# Designing an antibody Fv against N utilization substance protein B

The target is N utilization substance protein B from Lihuaxuella thermophila: MMSRRTARETAIQTLYQMEFHPEDNDAVIRERGAGLKGPDHTFFLQLVEGVKNHTALIDSVIGRFLKAGWSVERLSSVDRAILRLSVSCSL

The starting Fv, with residues numbered sequentially along each chain: VH: EVKLQESGPSLVKPSQTLSLTCSVTGDGNSKTNWSWIRQFPGNRLEYMGFVLYGGREYYNPSLKSRISITRDTSKNQYYLDLNSVTTEDTAVYYCANGGMSYWGQGTTVTVSS VL: DIELTQSPATLSVTPGNSVSISCRASQSDSKSFYPPNYFWYQQKSHESPRLLIKYGKKQGSGIPSRFSGSGSGTDFTLSINSVETEDLAVYFCQQQVGSIFTFGGGTKLEIK

In silico complex, binder last:
């Protein structure tokens, strides 16, 4: 069963989209999650809200792993979304 | 209430750089993106690019070699530089927030010798 | 390289009737990991564009309920139920896929 994979993919897409629509974060989360049911929807919310609520800590951790001269804001929005989710899941 | 206002020259000569400023007043700019859009004669809209809250810039590929979008957060101002303009760059230039729910009034720029 | 085609280019309608404006993308969003987003804007003469519909179907702030959006894949529709005289404007669709934002060519709505 690959239900957790779908929730993770949807979470990455959501975190990515939130960067382009910062005024609409709750609406973006609601719209992206609408097709998920039960435990998949719960897991999706845990992932996205976990990153949203702890972004500063997560970005601080990411910054420690970047090469000299790089910062989190220099990443592509896709790479930032993936790294934020990965770090959030490791904490 | 967020308000945006474009300013800059209304006439620019071919081959020069078009430089515009977007001044933002009101709340809502702390975690938002700012975009530049232009509208050509005949109503066609073109998304030019934007700067994210964190400072990363994204540009329309058709303009990538000529465009720069920068900001001065201490003045709450956002800037457009478009290099090597031609008459085809004649348009109304707008700034807008990332969700495009707030647009400036637009400034008309004519590129003519 | 996505093109958005709006149809019709011009539409004339009597107040009280309903209309639909079509927006079609040249490529399916199934080729991209990033799902597309669709937006509709209204622009009255000598005004800046005004956001009507976001994410294909969600009304913008303060937008009358007679404006609605629908569609999926590469085909999207703006519907205006019971058109009013103040709806005289040009209507634009816009697609976002990732960092790429593309506007449609516009549809001019005329009121009789």
């Amino acid at each position: 069963m690959m239900s957790r994979r779908t929730a993770r993919e949807t979470a990455i897409q959501t975190l990515y989209q939130m960067e382009f629509h910062p005024e609409d974060n709750d609406a973006v989360i609601r719209e992206r999650g609408a097709g998920l049911k039960g435990p998949d929807h719960t897991f999706f919310l845990q992932l996205v809200e976990g990153v949203k609520n702890h972004t500063a800590l997560i970005d601080s951790v990411i910054g420690r792993f970047l090469k000299a001269g790089w910062s989190v804001e220099r990443l592509s929005s896709v790479d930032r979304a993936i790294l934020r989710l990965s770090v959030s899941c490791s904490l | 209430e967020v308000k945006l206002q474009e300013s800059g020259p209304s006439l620019v000569k071919p081959s020069q750089t078009l430089s515009l400023t977007c001044s933002v007043t009101g709340d809502g700019n702390s975690k938002t993106n700012w975009s530049w859009i232009r509208q050509f004669p005949g109503n066609r809209l073109e998304y030019m690019g934007f700067v994210l809250y964190g400072g990363r810039e994204y540009y329309n590929p058709s303009l990538k070699s000529r465009i720069s979008i920068t900001r001065d957060t201490s003045k709450n101002q956002y800037y457009l530089d478009l290099n090597s303009v031609t008459t085809e760059d004649t348009a109304v230039y707008y700034c807008a927030n990332g969700g495009m729910s707030y647009w400036g009034q637009g400034t008309t720029v004519t590129v003519s010798s | 390289d996505i093109e958005l085609t709006q149809s019709p280019a011009t539409l004339s309608v009597t107040p009280g009737n309903s209309v639909s404006i079509s927006c079609r993308a040249s490529q399916s969003d199934s080729k991209s990991f990033y799902p597309p987003n669709y937006f509709w804007y209204q622009q009255k003469s000598h005004e800046s564009p005004r956001l009507l519909i976001k994410y294909g179907k969600k009304q913008g702030s303060g937008i009358p309920s007679r404006f609605s959006g629908s569609g999926s894949g590469t085909d999207f529709t703006l519907s205006i139920n019971s058109v009013e005289t103040e709806d005289l404007a040009v209507y634009f669709c816009q697609q976002q896929v990732g960092s790429i934002f593309t506007f449609g060519g516009g549809t001019k709505l005329e009121i009789k």

All structures and changes in binding described here come from computation, not from experiment.

## The loops around target Gln17 and Phe20

The first variant combines light Tyr34Trp and light Asn37Arg, and it ranks far worse than the starting design, which remains the template (the best design so far). Light Tyr34 rests against target Tyr16 and Val78, while light Asn37 hydrogen-bonds to target Gln17. The variant cannot be placed reliably on the target. Either larger side chain may crowd the interface.

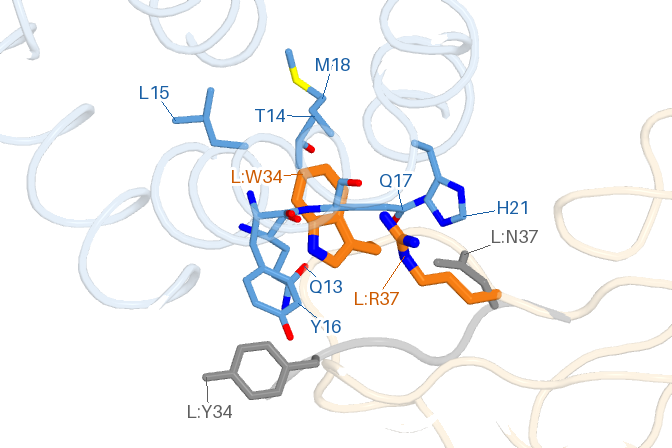
Light Tyr34Trp and Asn37Arg overlaid on the starting pose near target Tyr16 and Gln17, with old side chains gray, new ones orange and target residues blue. Each close-up shows one of several predicted models, with close polar atoms joined by dashes; the text goes by what most predictions agree on, which may be fewer bonds.

Heavy Gly98Met with light Phe39Tyr is predicted to weaken binding. In the template, heavy Gly98 grazes target Phe20 and Glu23, and light Phe39 lies against target His21. The new binding geometry is uncertain, but there may be little room for a methionine or an added hydroxyl.

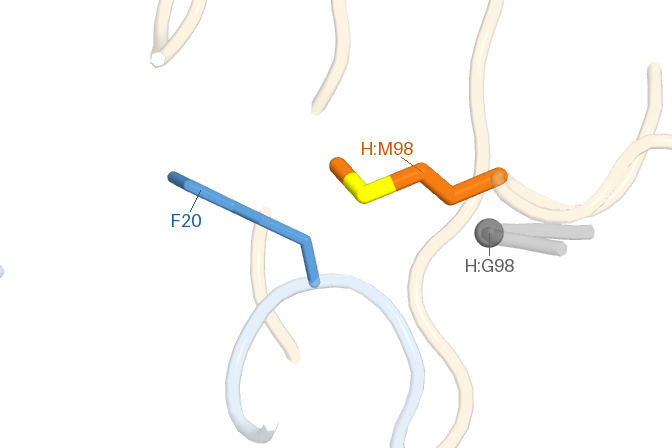
Heavy Gly98Met beside target Phe20.

Pairing heavy Leu52Phe with light Pro36Glu is computed to be unfavorable. Both original residues make only marginal contact, the leucine with target Glu19, Ser77 and Arg80, and the proline with target Arg32. These contacts do not explain the result, and the variant has no dependable model. The rigid proline might help shape CDR-L1.

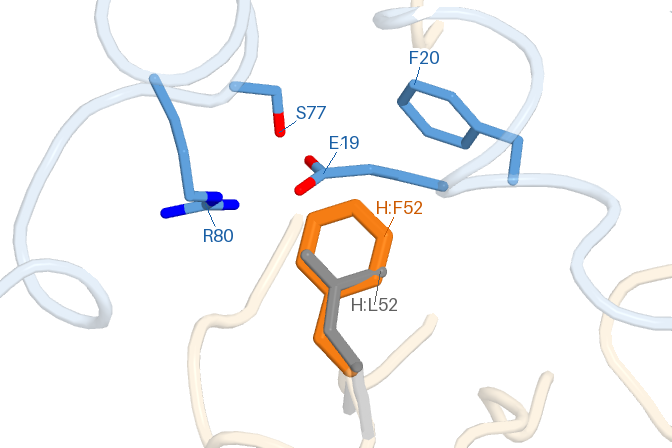
Heavy Leu52Phe near target Glu19, Phe20, Ser77 and Arg80.

Heavy Gly99Ser with light Asn37Asp is predicted to strengthen binding, and both substitutions enter the template. Light Asp37 keeps the hydrogen bond to target Gln17 and adds a salt bridge to target Arg32. Heavy Ser99 only brushes target His21, Glu23 and Asp24. Nearby, light Gln96 gains a hydrogen bond to target Gln17, while heavy Asn97 loses one to target Glu23. Aspartate adds complementary charge without extra bulk, a plausible benefit, although neither substitution is tested alone.

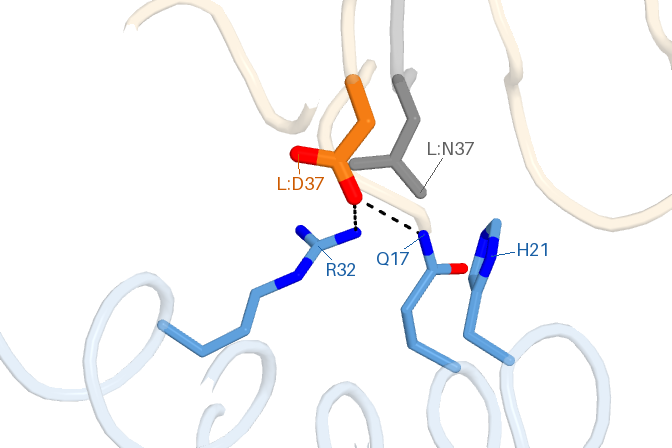
Light Asn37Asp with target Gln17, His21 and Arg32.

The combination of heavy Asn33Asp, heavy Phe50Val and light Ser99Arg is predicted to be severely damaging. In the template, heavy Asn33 hydrogen-bonds to the backbone of target Glu19 and Phe20. Heavy Phe50 and light Ser99 both touch target Phe20, and the serine's backbone bonds to target Tyr16. No trustworthy pose emerges for the variant. Aspartate lacks asparagine's hydrogen-bond donor, valine offers less surface, and arginine needs more room, so any of them could contribute.

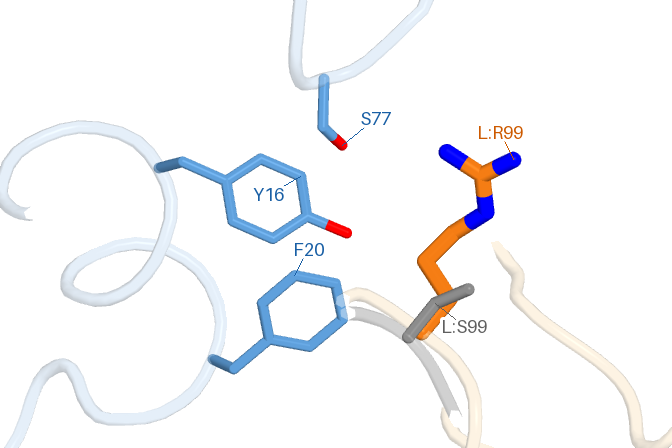
Light Ser99Arg near target Tyr16, Phe20 and Ser77.

Heavy Phe50Tyr with heavy Leu52His is predicted to be tolerated, ranking about level with the template, which is kept. The tyrosine meets target Phe20 as the phenylalanine does, and the histidine, like the leucine, makes little contact. Heavy Arg56 gains salt bridges to target Glu19 and Glu73, while heavy Tyr58 loses its hydrogen bonds to target Ser77. Gains and losses may cancel.

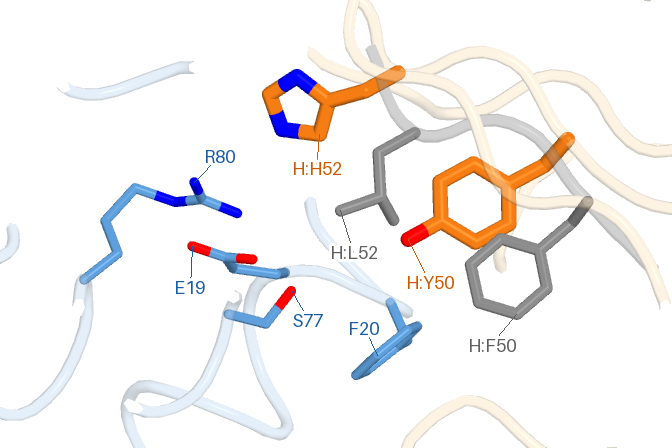
Heavy Leu52His and Phe50Tyr with target Glu19, Phe20, Ser77 and Arg80.

## The flanks near target Asp24 and Glu73

A variant carrying heavy Gly98Leu and light Tyr55Asp is expected to be a much weaker binder. Light Tyr55 spreads across target His21, Asp24, Ala27, Val28 and Glu31, hydrogen-bonding to that aspartate. The variant's placement is unresolved, but light Asp55 would probably give up this packing and put negative charge beside acidic residues. Heavy Gly98 skims target Phe20, His21 and Glu23, where leucine, like methionine earlier, may not fit.

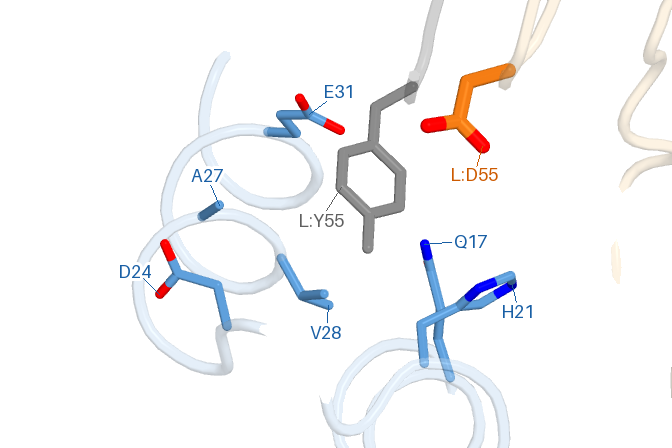
Light Tyr55Asp among target His21, Asp24, Ala27, Val28 and Glu31.

Heavy Gly54Met with light Lys58Ile is predicted to be highly advantageous, and this variant becomes the template. Where glycine scarcely reaches target Glu73, heavy Met54 lies against target Glu19, Glu73 and Arg80. Such charged residues have hydrocarbon stems that can suit a flexible, nonpolar neighbor. Light Ile58 trades the lysine's contact with target Ala27 for one with Glu31 and removes a positive charge near target Arg30. Heavy Leu52 and Tyr53 also settle against target Phe20 and Pro22, respectively. Added packing and reduced repulsion may both help.

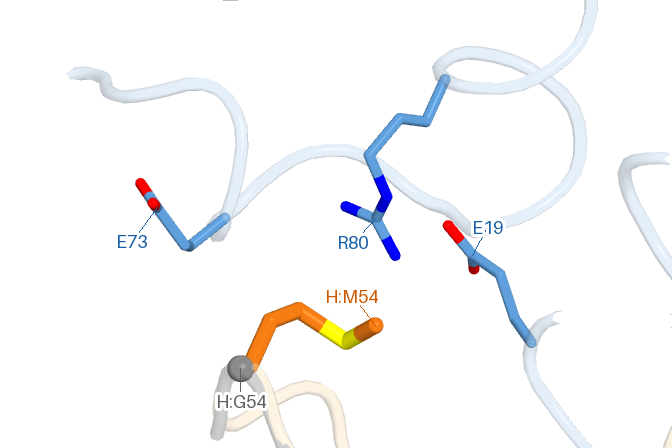
Heavy Gly54Met with target Glu19, Glu73 and Arg80.

Together, heavy Tyr58Ile, light Tyr34Lys and light Gly98Tyr rank far worse. Heavy Ile58 still touches target Phe20 but lacks the tyrosine's hydrogen bonds to target Ser77. Light Lys34 keeps contact with target Tyr16 and gains a hydrogen bond to target Gln17, yet brings its charge close to target Arg32. Light Tyr98 adds packing against target Tyr16. Lost bonds and repulsion could outweigh the new contacts.

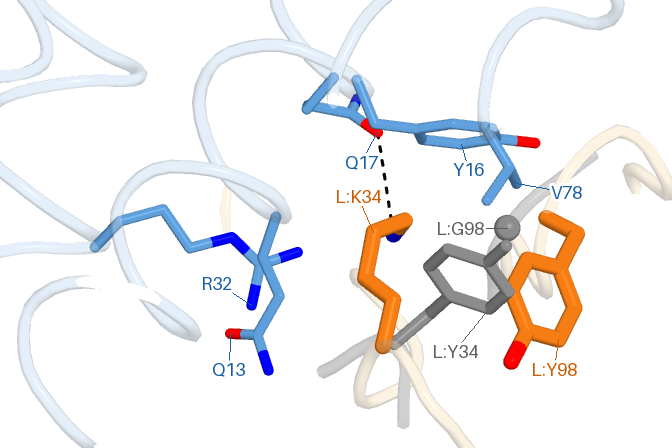
Light Tyr34Lys and Gly98Tyr near target Gln13, Tyr16, Gln17 and Arg32.

Heavy Met54Arg plus light Pro35Tyr is predicted to weaken binding greatly. Heavy Arg54 forms a salt bridge with target Glu73, but loses methionine's packing against target Glu19 and Arg80 and approaches the like-charged target Arg84. Light Tyr35 still touches target Arg32, without the proline's backbone hydrogen bond to it or its contact with target Gln13. The new salt bridge apparently cannot repay these costs.

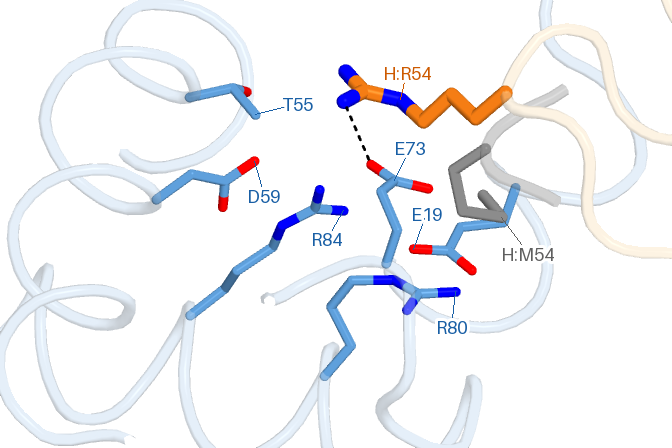
Heavy Met54Arg near target Glu19, Glu73, Arg80 and Arg84.

## Along the target helix bearing Gln13, Tyr16 and Gln17

The set of heavy Asn97Tyr, heavy Ser99Ala and light Asp37Glu is computed to be unfavorable. Light Glu37 retains the salt bridge to target Arg32 but loses the hydrogen bond to target Gln17, suggesting that length matters as well as charge. Heavy Ser99, which in this template hydrogen-bonds to target Glu23, gives way to an alanine resting on target His21. Heavy Tyr97 finds no lasting contact where asparagine grazes target Glu23. Either lost hydrogen bond could matter.

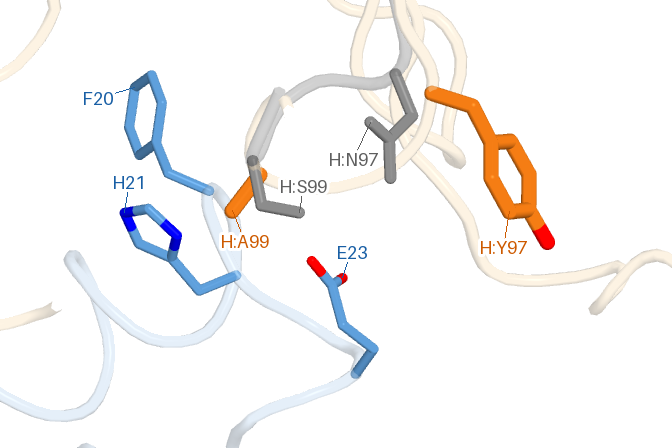
Heavy Ser99Ala and Asn97Tyr with target Phe20, His21 and Glu23.

Light Phe33Thr with light Ser99Leu is predicted to be very damaging. Light Phe33 covers target Ile12 and Gln13 and bonds to the latter through its backbone, whereas the smaller threonine hardly reaches that glutamine. Light Leu99 stays against target Phe20 but loses the backbone hydrogen bond to target Tyr16. Side-chain changes can thus disturb backbone bonds, presumably by shifting a loop.

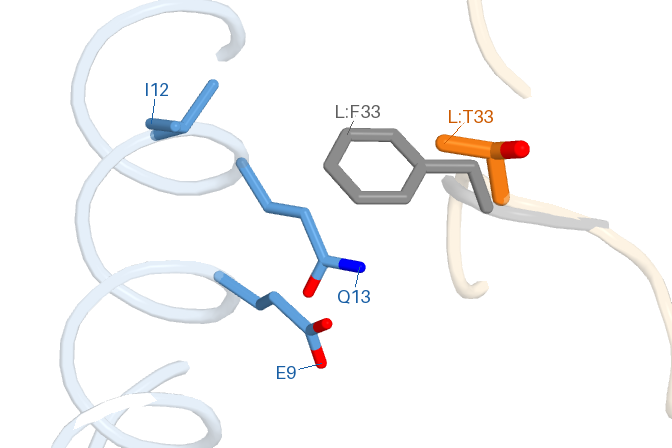
Light Phe33Thr beside target Glu9, Ile12 and Gln13.

With heavy Phe50Asn, light Tyr34His and light Gln59Arg, the Fv ranks better, and all three pass into the template. Light His34 preserves a ring against target Tyr16. Heavy Phe50 has by now lost steady contact with the target, and its replacement only skims target Phe20. Light position 59 has no consistent partner before or after. The contacts leave this gain unexplained.

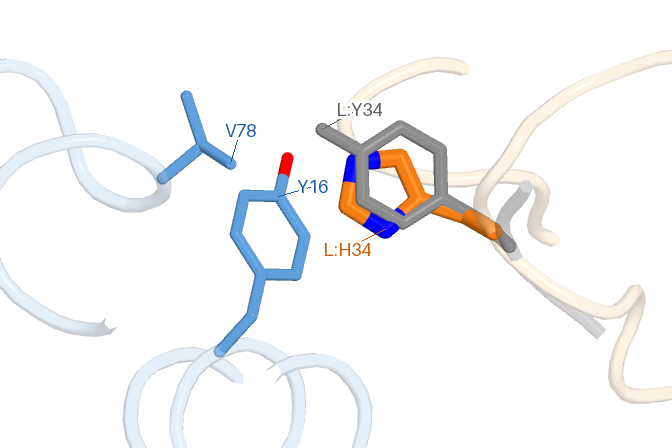
Light Tyr34His with target Tyr16 and Val78.

## The surfaces at target Ile12, Val28 and Ser77

Light Phe33Gln together with light Tyr55Ala is expected to give a weaker binder. Light Gln33 keeps the backbone hydrogen bond to target Gln13 but loses the ring's packing against target Glu9, Ile12 and Gln13. Light Ala55 gives up hydrogen bonds to target His21 and Asp24 and packing that extends to target Ala27 and Val28. Both changes probably leave useful surface uncovered.

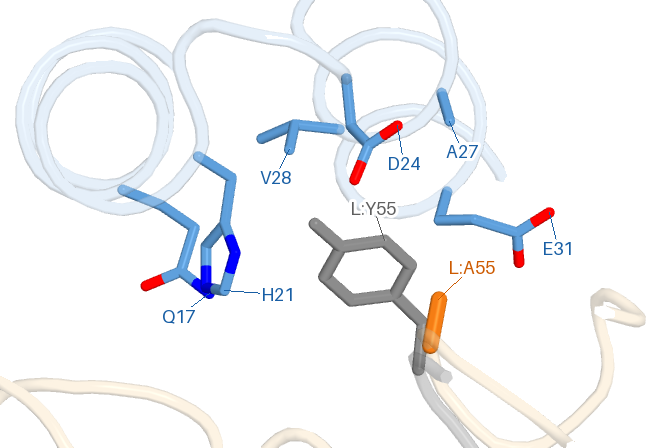
Light Tyr55Ala near target His21, Asp24, Ala27 and Val28.

Introducing heavy Tyr58Leu and light Lys57Ser is predicted to weaken binding. Heavy Leu58, like isoleucine before it, holds on to target Phe20 but cannot supply the side-chain hydrogen bonds to target Ser77. Light Ser57 loses the lysine's salt bridge to target Glu31, and light Ile58 also slips off that glutamate. Losses on either chain could account for the decline.

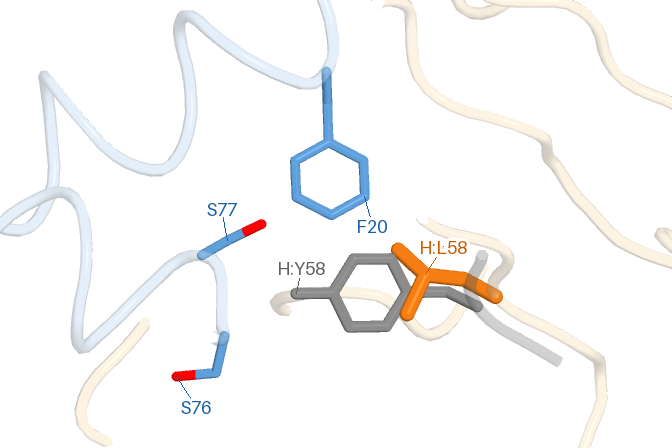
Heavy Tyr58Leu with target Phe20, Ser76 and Ser77.

Light Phe33Tyr with light Tyr55Arg is computed to be strongly unfavorable. Light Tyr33 lies against target Ile12 and Val78 and no longer bonds to target Gln13. Light Arg55 makes salt bridges to target Asp24 and Glu31 but loses contact with target His21 and Ala27. Meanwhile, light Lys57 loses its own bridge to target Glu31, so the arginine may partly replace an existing interaction while sacrificing the ring's fit.

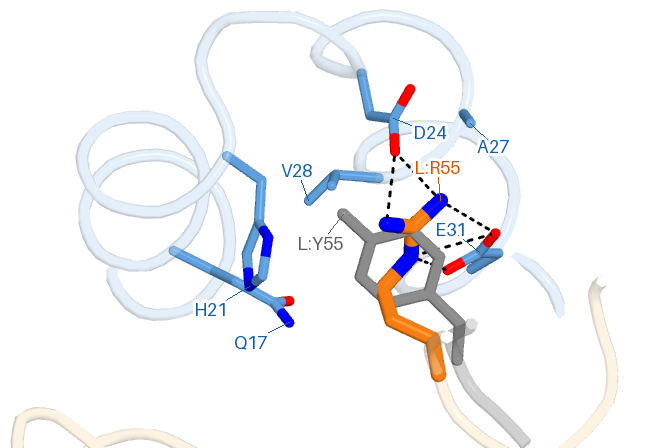
Light Tyr55Arg among target His21, Asp24, Val28 and Glu31.

## The interface as a whole

The best design carries heavy Phe50Asn, Gly54Met and Gly99Ser, with light Tyr34His, Asn37Asp, Lys58Ile and Gln59Arg. It ranks far better than the starting Fv, and its interface is predicted with confidence.

Its sequence is: VH: EVKLQESGPSLVKPSQTLSLTCSVTGDGNSKTNWSWIRQFPGNRLEYMGNVLYMGREYYNPSLKSRISITRDTSKNQYYLDLNSVTTEDTAVYYCANGSMSYWGQGTTVTVSS VL: DIELTQSPATLSVTPGNSVSISCRASQSDSKSFHPPDYFWYQQKSHESPRLLIKYGKIRGSGIPSRFSGSGSGTDFTLSINSVETEDLAVYFCQQQVGSIFTFGGGTKLEIK

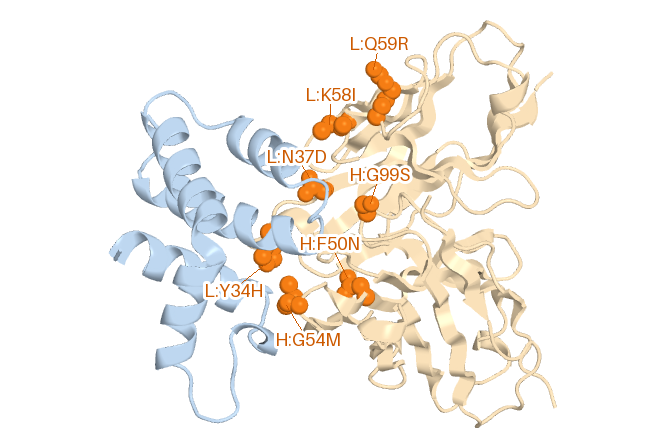
The final complex, with the target pale blue, the binder pale orange and side chains that differ from the start as orange spheres.

Because substitutions always come in groups here, preferences at single positions are inferences. On the light chain, the predictions favor phenylalanine at 33 against target Ile12 and Gln13, histidine or tyrosine at 34 against target Tyr16, and tyrosine at 55 for both packing and hydrogen bonding around target His21 and Asp24. They also favor a short acid at light 37, linking target Gln17 and Arg32, and light Lys57 with a nonpolar light 58 beside target Glu31.

On the heavy chain, they favor asparagine at 33 for bonding to the target backbone, a flexible nonpolar side chain at 54 among target Glu19, Glu73 and Arg80, and tyrosine at 58 to reach both target Phe20 and Ser77.

The predictions argue against bulky residues at heavy 98 and light 99, positive charge close to target Arg30, Arg32 or Arg84, and giving up broad packing for a new salt bridge.